Client: How does a small helical binder cover a site where greasy side chains, many on loops, lie among charged groups and exposed backbone? My target is a lambda phage tail tube protein N-terminal domain-containing protein, and my minibinder has 64 residues.

Target: MSKSRSVGTVLNINSKKVGALKSIGGLELSADTVDVSDLGNSTGYREFLQGFKDAGEIALSGFYDGEDEGQAEVYTLLESGEIVACSIVFPAAIGKTWSFKAVVTKFATSADLDDAITFEASLKVSGKPTLAATESNPSQNTGG

Starting binder: SPYDNMTEEEVEALYQEAKRLFENEIGVSEKEFEDLIDFFGAPANNLVFLISVFREKVEELRNQ

The predicted pose of the binder on its target:
Amino acid sequence: MSKSRSVGTVLNINSKKVGALKSIGGLELSADTVDVSDLGNSTGYREFLQGFKDAGEIALSGFYDGEDEGQAEVYTLLESGEIVACSIVFPAAIGKTWSFKAVVTKFATSADLDDAITFEASLKVSGKPTLAATESNPSQNTGG
Amino acid sequence: SPYDNMTEEEVEALYQEAKRLFENEIGVSEKEFEDLIDFFGAPANNLVFLISVFREKVEELRNQ
Repeated sequence: MSKSRSVGTVLNINSKKVGALKSIGGLELSADTVDVSDLGNSTGYREFLQGFKDAGEIALSGFYDGEDEGQAEVYTLLESGEIVACSIVFPAAIGKTWSFKAVVTKFATSADLDDAITFEASLKVSGKPTLAATESNPSQNTGG
Repeated sequence: SPYDNMTEEEVEALYQEAKRLFENEIGVSEKEFEDLIDFFGAPANNLVFLISVFREKVEELRNQ
């Protein structure tokens, strides 16, 4: 089993870790609540969350691993269309977990000649996410 | 993305703020920051999200 290169950041979907992730992207705040014009001229910015949030999408990309239970679960959930609990667990030094519900809207693999097989997936967030202290490690946090 | 048209200077400012929060305020190594950035990438929208997460942690630390 290869060592993780993701600096301890973990994505869980339906209680299963999605392994071999290279990138988690597409995270965005509502445009109504972020003053984009000030971000480049300041080392700080004010952040406001107001009004309605459209359900965002989270883009996943990484290396395909046919033996990874989390990637298999993503494919299964694409077929079922089920809304499931997901979380992004940040590194221990941050000690935060971003929890949300989502439905899988995309799972695709790309196999180029001479390159590793990659996968891409999309999760459409349903409802309001929460950011909270990571509290799920009192006894058993062995990756699964 | 609303962040696609940011200048290099604007993105660099976001990067430096994320780095400052993570390394100086949370108190973790430069290597751990660089590894986290390698995973999330450094497009502006990811940096803004990370800054929001880091600020939550910093406020938590200040209230202890």

Consultant: It has to bury nonpolar surface while leaving polar groups with partners or water. Every structure and outcome here is computed, so each verdict rests on a prediction, not a measurement. Each mutant changes the binder and is compared with the baseline, the best design so far.

Client: Suppose someone swaps in p.Tyr3Phe. Is that an upgrade?

Consultant: No, the prediction is more of a wash. Tyr3, in the binder's opening loop, has no steady partner, while phenylalanine meets target Phe48. Binder Phe39 gains a backbone hydrogen bond to target Ile24, but binder Asp35 leaves target Val7. Tyrosine stays.

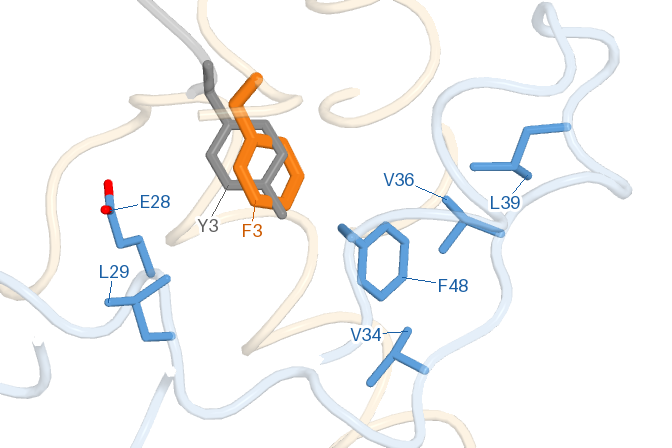
The p.Tyr3Phe change near target Glu28 and Phe48, with the old side chain gray, the new one orange and target residues blue. The close-ups each come from a single predicted structure, whose polar contacts are dashed; the description keeps to bonds found in a majority of the models.

Client: Would you label p.Phe39Met a gain, a loss or neutral?

Consultant: A predicted gain, and the new baseline. In helix 2, phenylalanine rests against target Ser6, Thr9, Leu21, Lys22 and Ile24. With methionine the pose shifts, and the residue lies along the target strand from Lys22 to Ile24, bonding backbone to backbone with Ile24. That bond also appears in the neutral p.Tyr3Phe mutant, so the flexible side chain's fit may matter more.

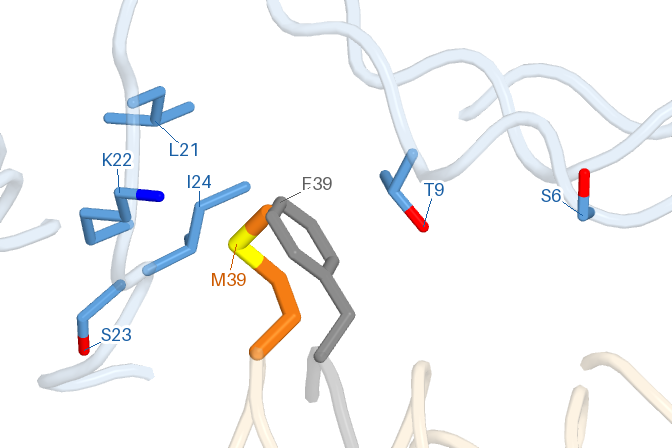
The p.Phe39Met change beside target Lys22, Ser23 and Ile24.

Client: Does p.Glu32Leu leave binding unchanged?

Consultant: Yes, essentially unchanged in the prediction. This helix 2 glutamate has no lasting contact, whereas leucine reaches target Pro91 as the pose shifts. The added nonpolar contact brings no clear benefit, so glutamate remains.

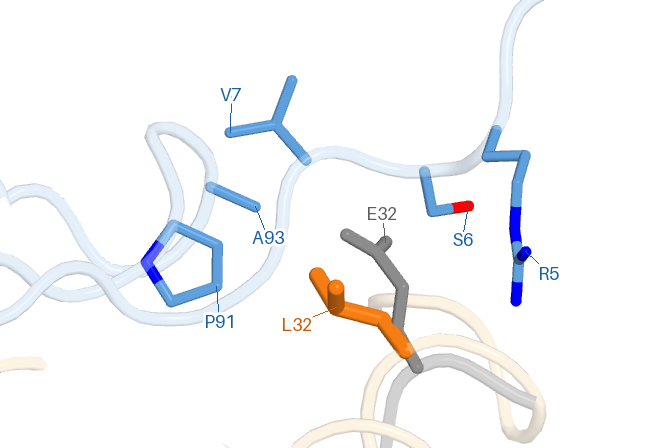
The p.Glu32Leu change near target Val7, Pro91 and Ala93.

Client: Is p.Asp38Met stronger or weaker than the baseline?

Consultant: Neither, it is modelled about on par. Both side chains only graze target Lys22 from helix 2, probably too lightly for their chemistry to matter. Aspartate stays.

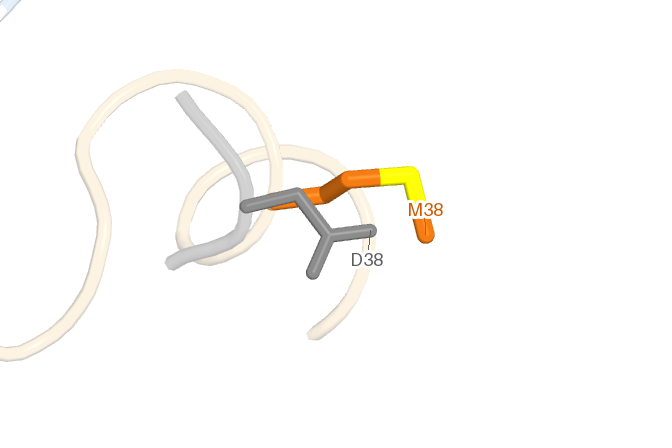
The p.Asp38Met change, with no target residue close enough to draw.

Client: Is p.Phe40Lys tolerated without loss of affinity?

Consultant: No, predicted affinity falls sharply. Binder Phe40, in helix 2, nestles among target Thr9, Ile24, Leu27 and Phe90. The mutant has no reliable pose, so its contacts are unknown, but burying a charge in this largely nonpolar patch is probably costly. Phenylalanine is kept.

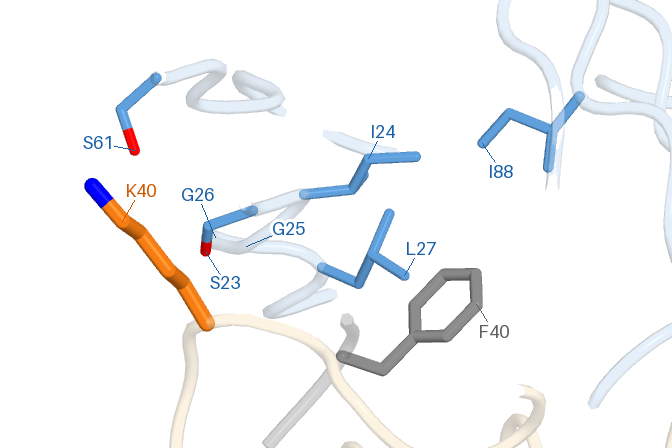
The p.Phe40Lys change laid onto the baseline pose, near target Ile24, Leu27 and Ile88.

Client: Suppose p.Asn45His and p.Ile51Trp go in together. Is that an upgrade?

Consultant: No, a predicted downgrade. Both sit in helix 3. Histidine keeps asparagine's hydrogen bond to the backbone of target Leu27 and also leans on that residue. Where isoleucine has no steady partner, tryptophan meets target Asp38 and Leu39, bonding to the latter's backbone. Binder Met6 also reaches target Val36. These added contacts don't explain the loss, and neither change is isolated or kept.

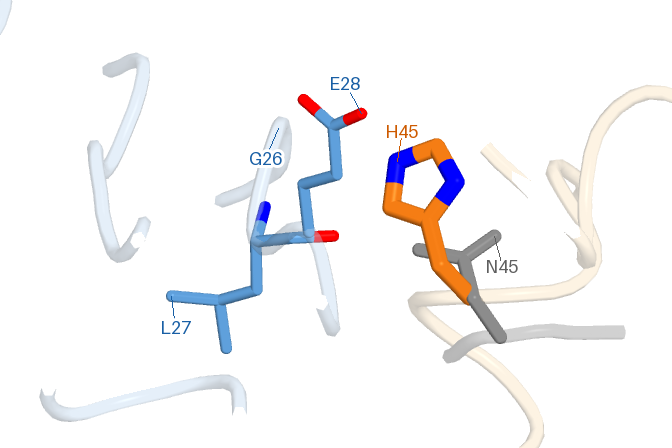
The p.Asn45His change beside target Gly26, Leu27 and Glu28.

Client: Gain, loss or neutral for p.Val28Ala?

Consultant: A computed gain, so it joins Met39 in the baseline. This loop valine presses against target Ala93, which alanine only brushes, while binder Arg55 gains contact with target Tyr45. A smaller side chain may let the binder settle better elsewhere.

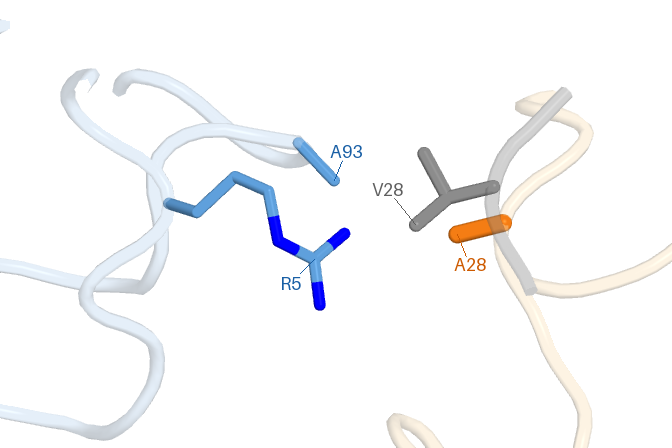
The p.Val28Ala change near target Arg5 and Ala93.

Client: Does p.Glu32Arg leave binding unchanged?

Consultant: No, predicted binding goes down. Glutamate skims target Val7 and Ala93, while arginine settles against Val7. Binder Ile51 and Arg55 both lose target Tyr45, and binder Val48 trades target Phe48 for Leu39. Since leucine is tolerated here, arginine's charge or length seems a likelier cause than removal of the acid. Glutamate stays.

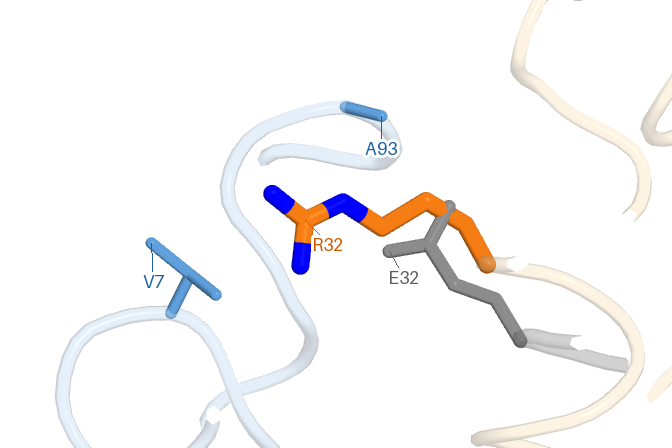
The p.Glu32Arg change near target Val7 and Ala93.

Client: Is the mutant with p.Leu36Ile and p.Glu56Tyr a stronger or weaker binder?

Consultant: Weaker, by prediction. In helix 2, isoleucine retains leucine's contact with target Pro91. In helix 3, tyrosine retains glutamate's contact with target Leu131 and adds target Tyr45 and Lys96, but binder Ile51 and Arg55 lose Tyr45. The new ring may displace them, though either change could be responsible. Neither carries forward.

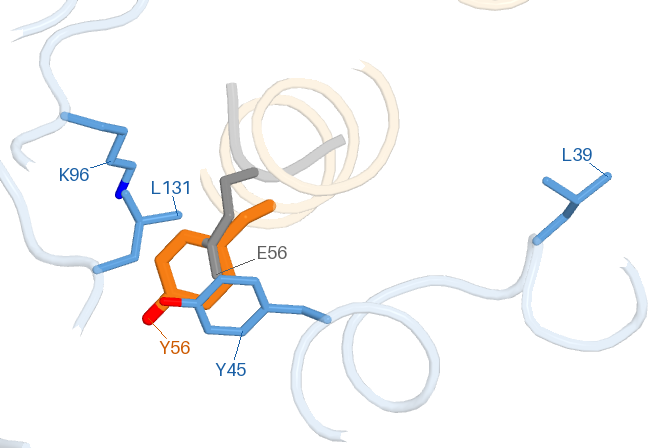
The p.Glu56Tyr change among target Tyr45, Lys96 and Leu131.

Client: Is p.Glu60Trp tolerated?

Consultant: No, the expected loss of affinity is large. This helix 3 glutamate forms a salt bridge with target Lys96. Tryptophan finds no stable partner, and binder Glu56 loses target Leu131. The charge pair appears valuable, and the baseline stands.

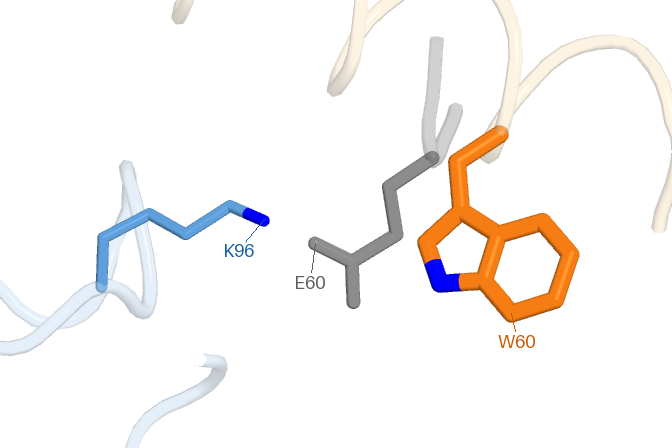
The p.Glu60Trp change beside target Lys96.

Client: Would swapping in p.Met39Asp be an upgrade?

Consultant: No, a modelled downgrade. Methionine covers target Leu21 through Ile24. Aspartate keeps the backbone bond to Ile24 but exchanges the packing for a salt bridge to target Arg5 and hydrogen bonds to target Thr9. These may not repay the lost packing and the cost of stripping water from a charge. Methionine remains.

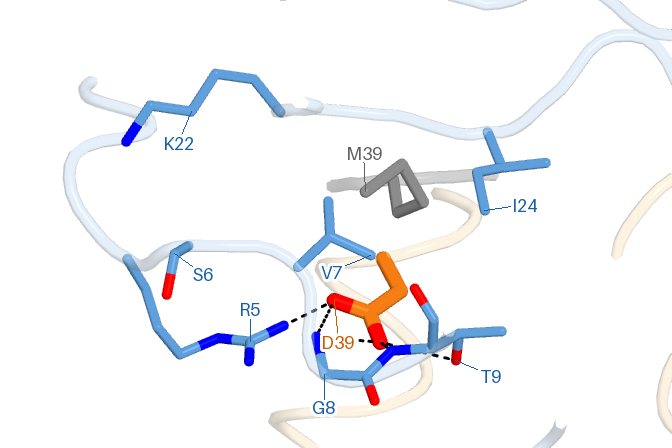
The p.Met39Asp change near target Arg5, Thr9 and Ile24.

Client: How would you label p.Asn46Tyr with p.Arg55Val?

Consultant: A large predicted loss. In helix 3, Asn46 hydrogen-bonds to the backbone of target Leu27, and Arg55 lies against target Leu39 and Tyr45. Tyrosine merely grazes target Phe90, valine holds no steady contact, and the pose shifts. Both positions give up interactions, so the blame can't be divided. Neither change is kept.

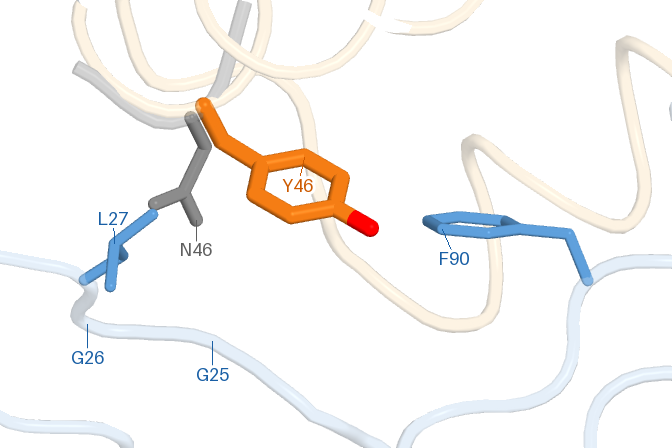
The p.Asn46Tyr change near target Leu27 and Phe90.

Client: Does p.Asn46Ser with p.Glu60Asp leave binding unchanged?

Consultant: No, predicted binding goes up greatly, and both enter the baseline. Serine gives up asparagine's hydrogen bond and scarcely reaches target Leu27, while aspartate preserves the salt bridge to target Lys96. Binder Ile51 also leaves target Tyr45. The contacts don't account for the gain. Shorter side chains may fit better, but neither change can take the credit alone.

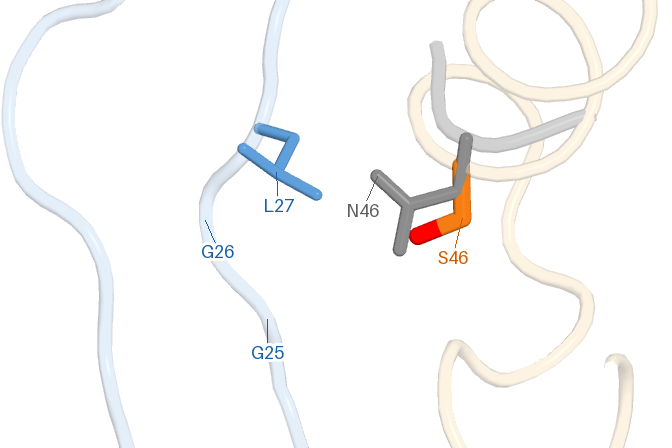
The p.Asn46Ser change beside target Gly25, Gly26 and Leu27.

Client: Is p.Arg55Met stronger or weaker than that baseline?

Consultant: Neither, it is computed to be about level. Arginine now rests on target Leu49, whereas methionine meets target Tyr45, as binder Ile51 does again. Binder Asp35 gains a hydrogen bond to target Ser6, and binder Tyr3 loses target Glu28. The exchanges may cancel, and arginine stays.

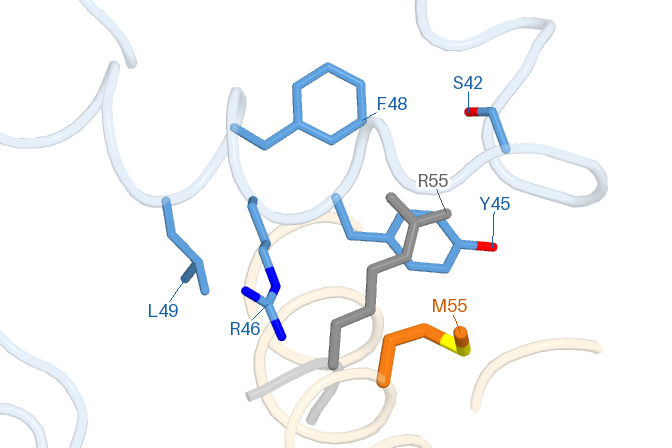
The p.Arg55Met change near target Tyr45 and Leu49.

Client: Is p.Ser52Ala tolerated without loss of affinity?

Consultant: Yes, with predicted affinity about the same. This helix 3 serine touches target Phe52, while alanine touches target Tyr45 and Phe48, and binder Arg55 gains a bond to the backbone of target Leu39. Either small residue seems to suit these aromatic neighbors. Serine remains.

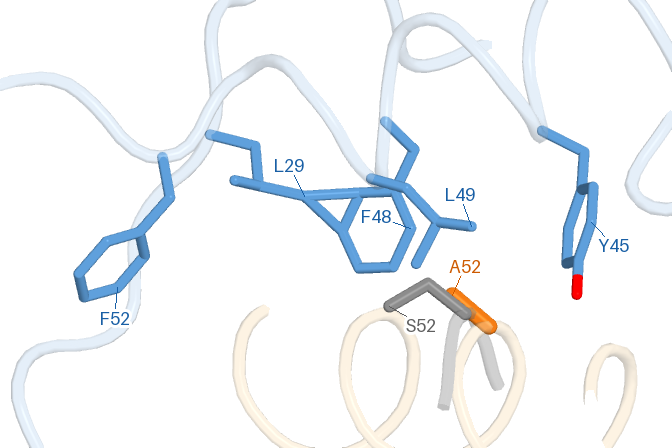
The p.Ser52Ala change among target Tyr45, Phe48 and Phe52.

Client: Suppose someone swaps in p.Leu36Pro. Is that an upgrade?

Consultant: No, a steep predicted downgrade. Leucine sits against target Pro91, but the mutant can't be placed with confidence. Proline lacks a backbone amide hydrogen and may disrupt helix 2, besides removing leucine's reach. Leucine stays.

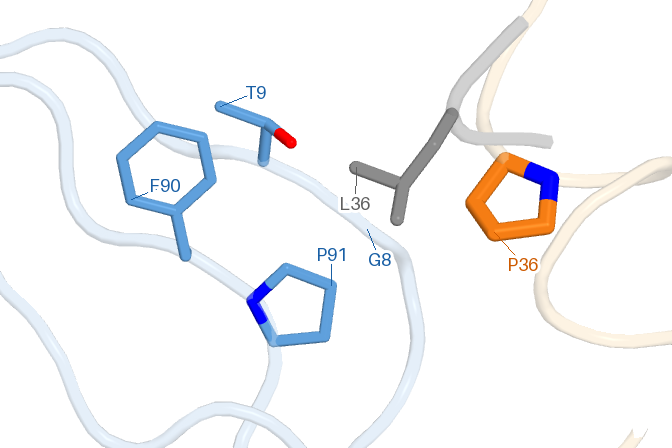
The p.Leu36Pro change laid onto the baseline pose, near target Phe90 and Pro91.

Client: Which design ranks highest overall?

Consultant: The one carrying p.Val28Ala, p.Phe39Met, p.Asn46Ser and p.Glu60Asp. It is predicted to bind far better than the start, with a confidently modelled interface.

Its sequence: SPYDNMTEEEVEALYQEAKRLFENEIGASEKEFEDLIDMFGAPANSLVFLISVFREKVEDLRNQ

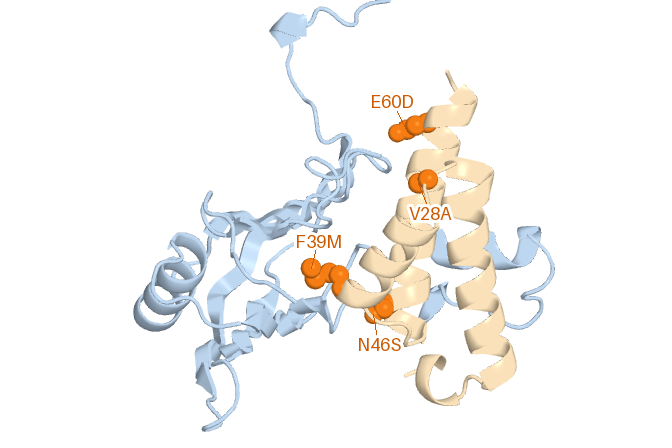
The final complex, with the target pale blue, the binder pale orange and side chains that differ from the start as orange spheres.

Client: So what does this target want from a binder?

Consultant: The predictions favor a nonpolar center. Binder Phe40 and Phe49 share target Leu27 and Phe90, binder Leu36 covers target Pro91, and a flexible Met39 follows the target strand around Ile24. Binder Phe22, Phe54 and Lys57 meet target Ile94, and binder Val53 meets target Phe90 and Leu131, though no mutant tests these or Phe49.

Around that center, they favor an acid at binder position 60 facing target Lys96, best as aspartate combined with serine at 46, and a small residue at 28. Binder Asn45 supplies a hydrogen bond to the backbone of target Leu27, while binder positions 3, 38, 52 and 55 allow some latitude.

They disfavor lysine at binder position 40, aspartate at 39, arginine at 32, proline at 36 and tryptophan at 60. The double mutants that put bulky aromatics into helix 3 also fare worse, even when they add contacts, so a close fit appears to count for more than extra bulk.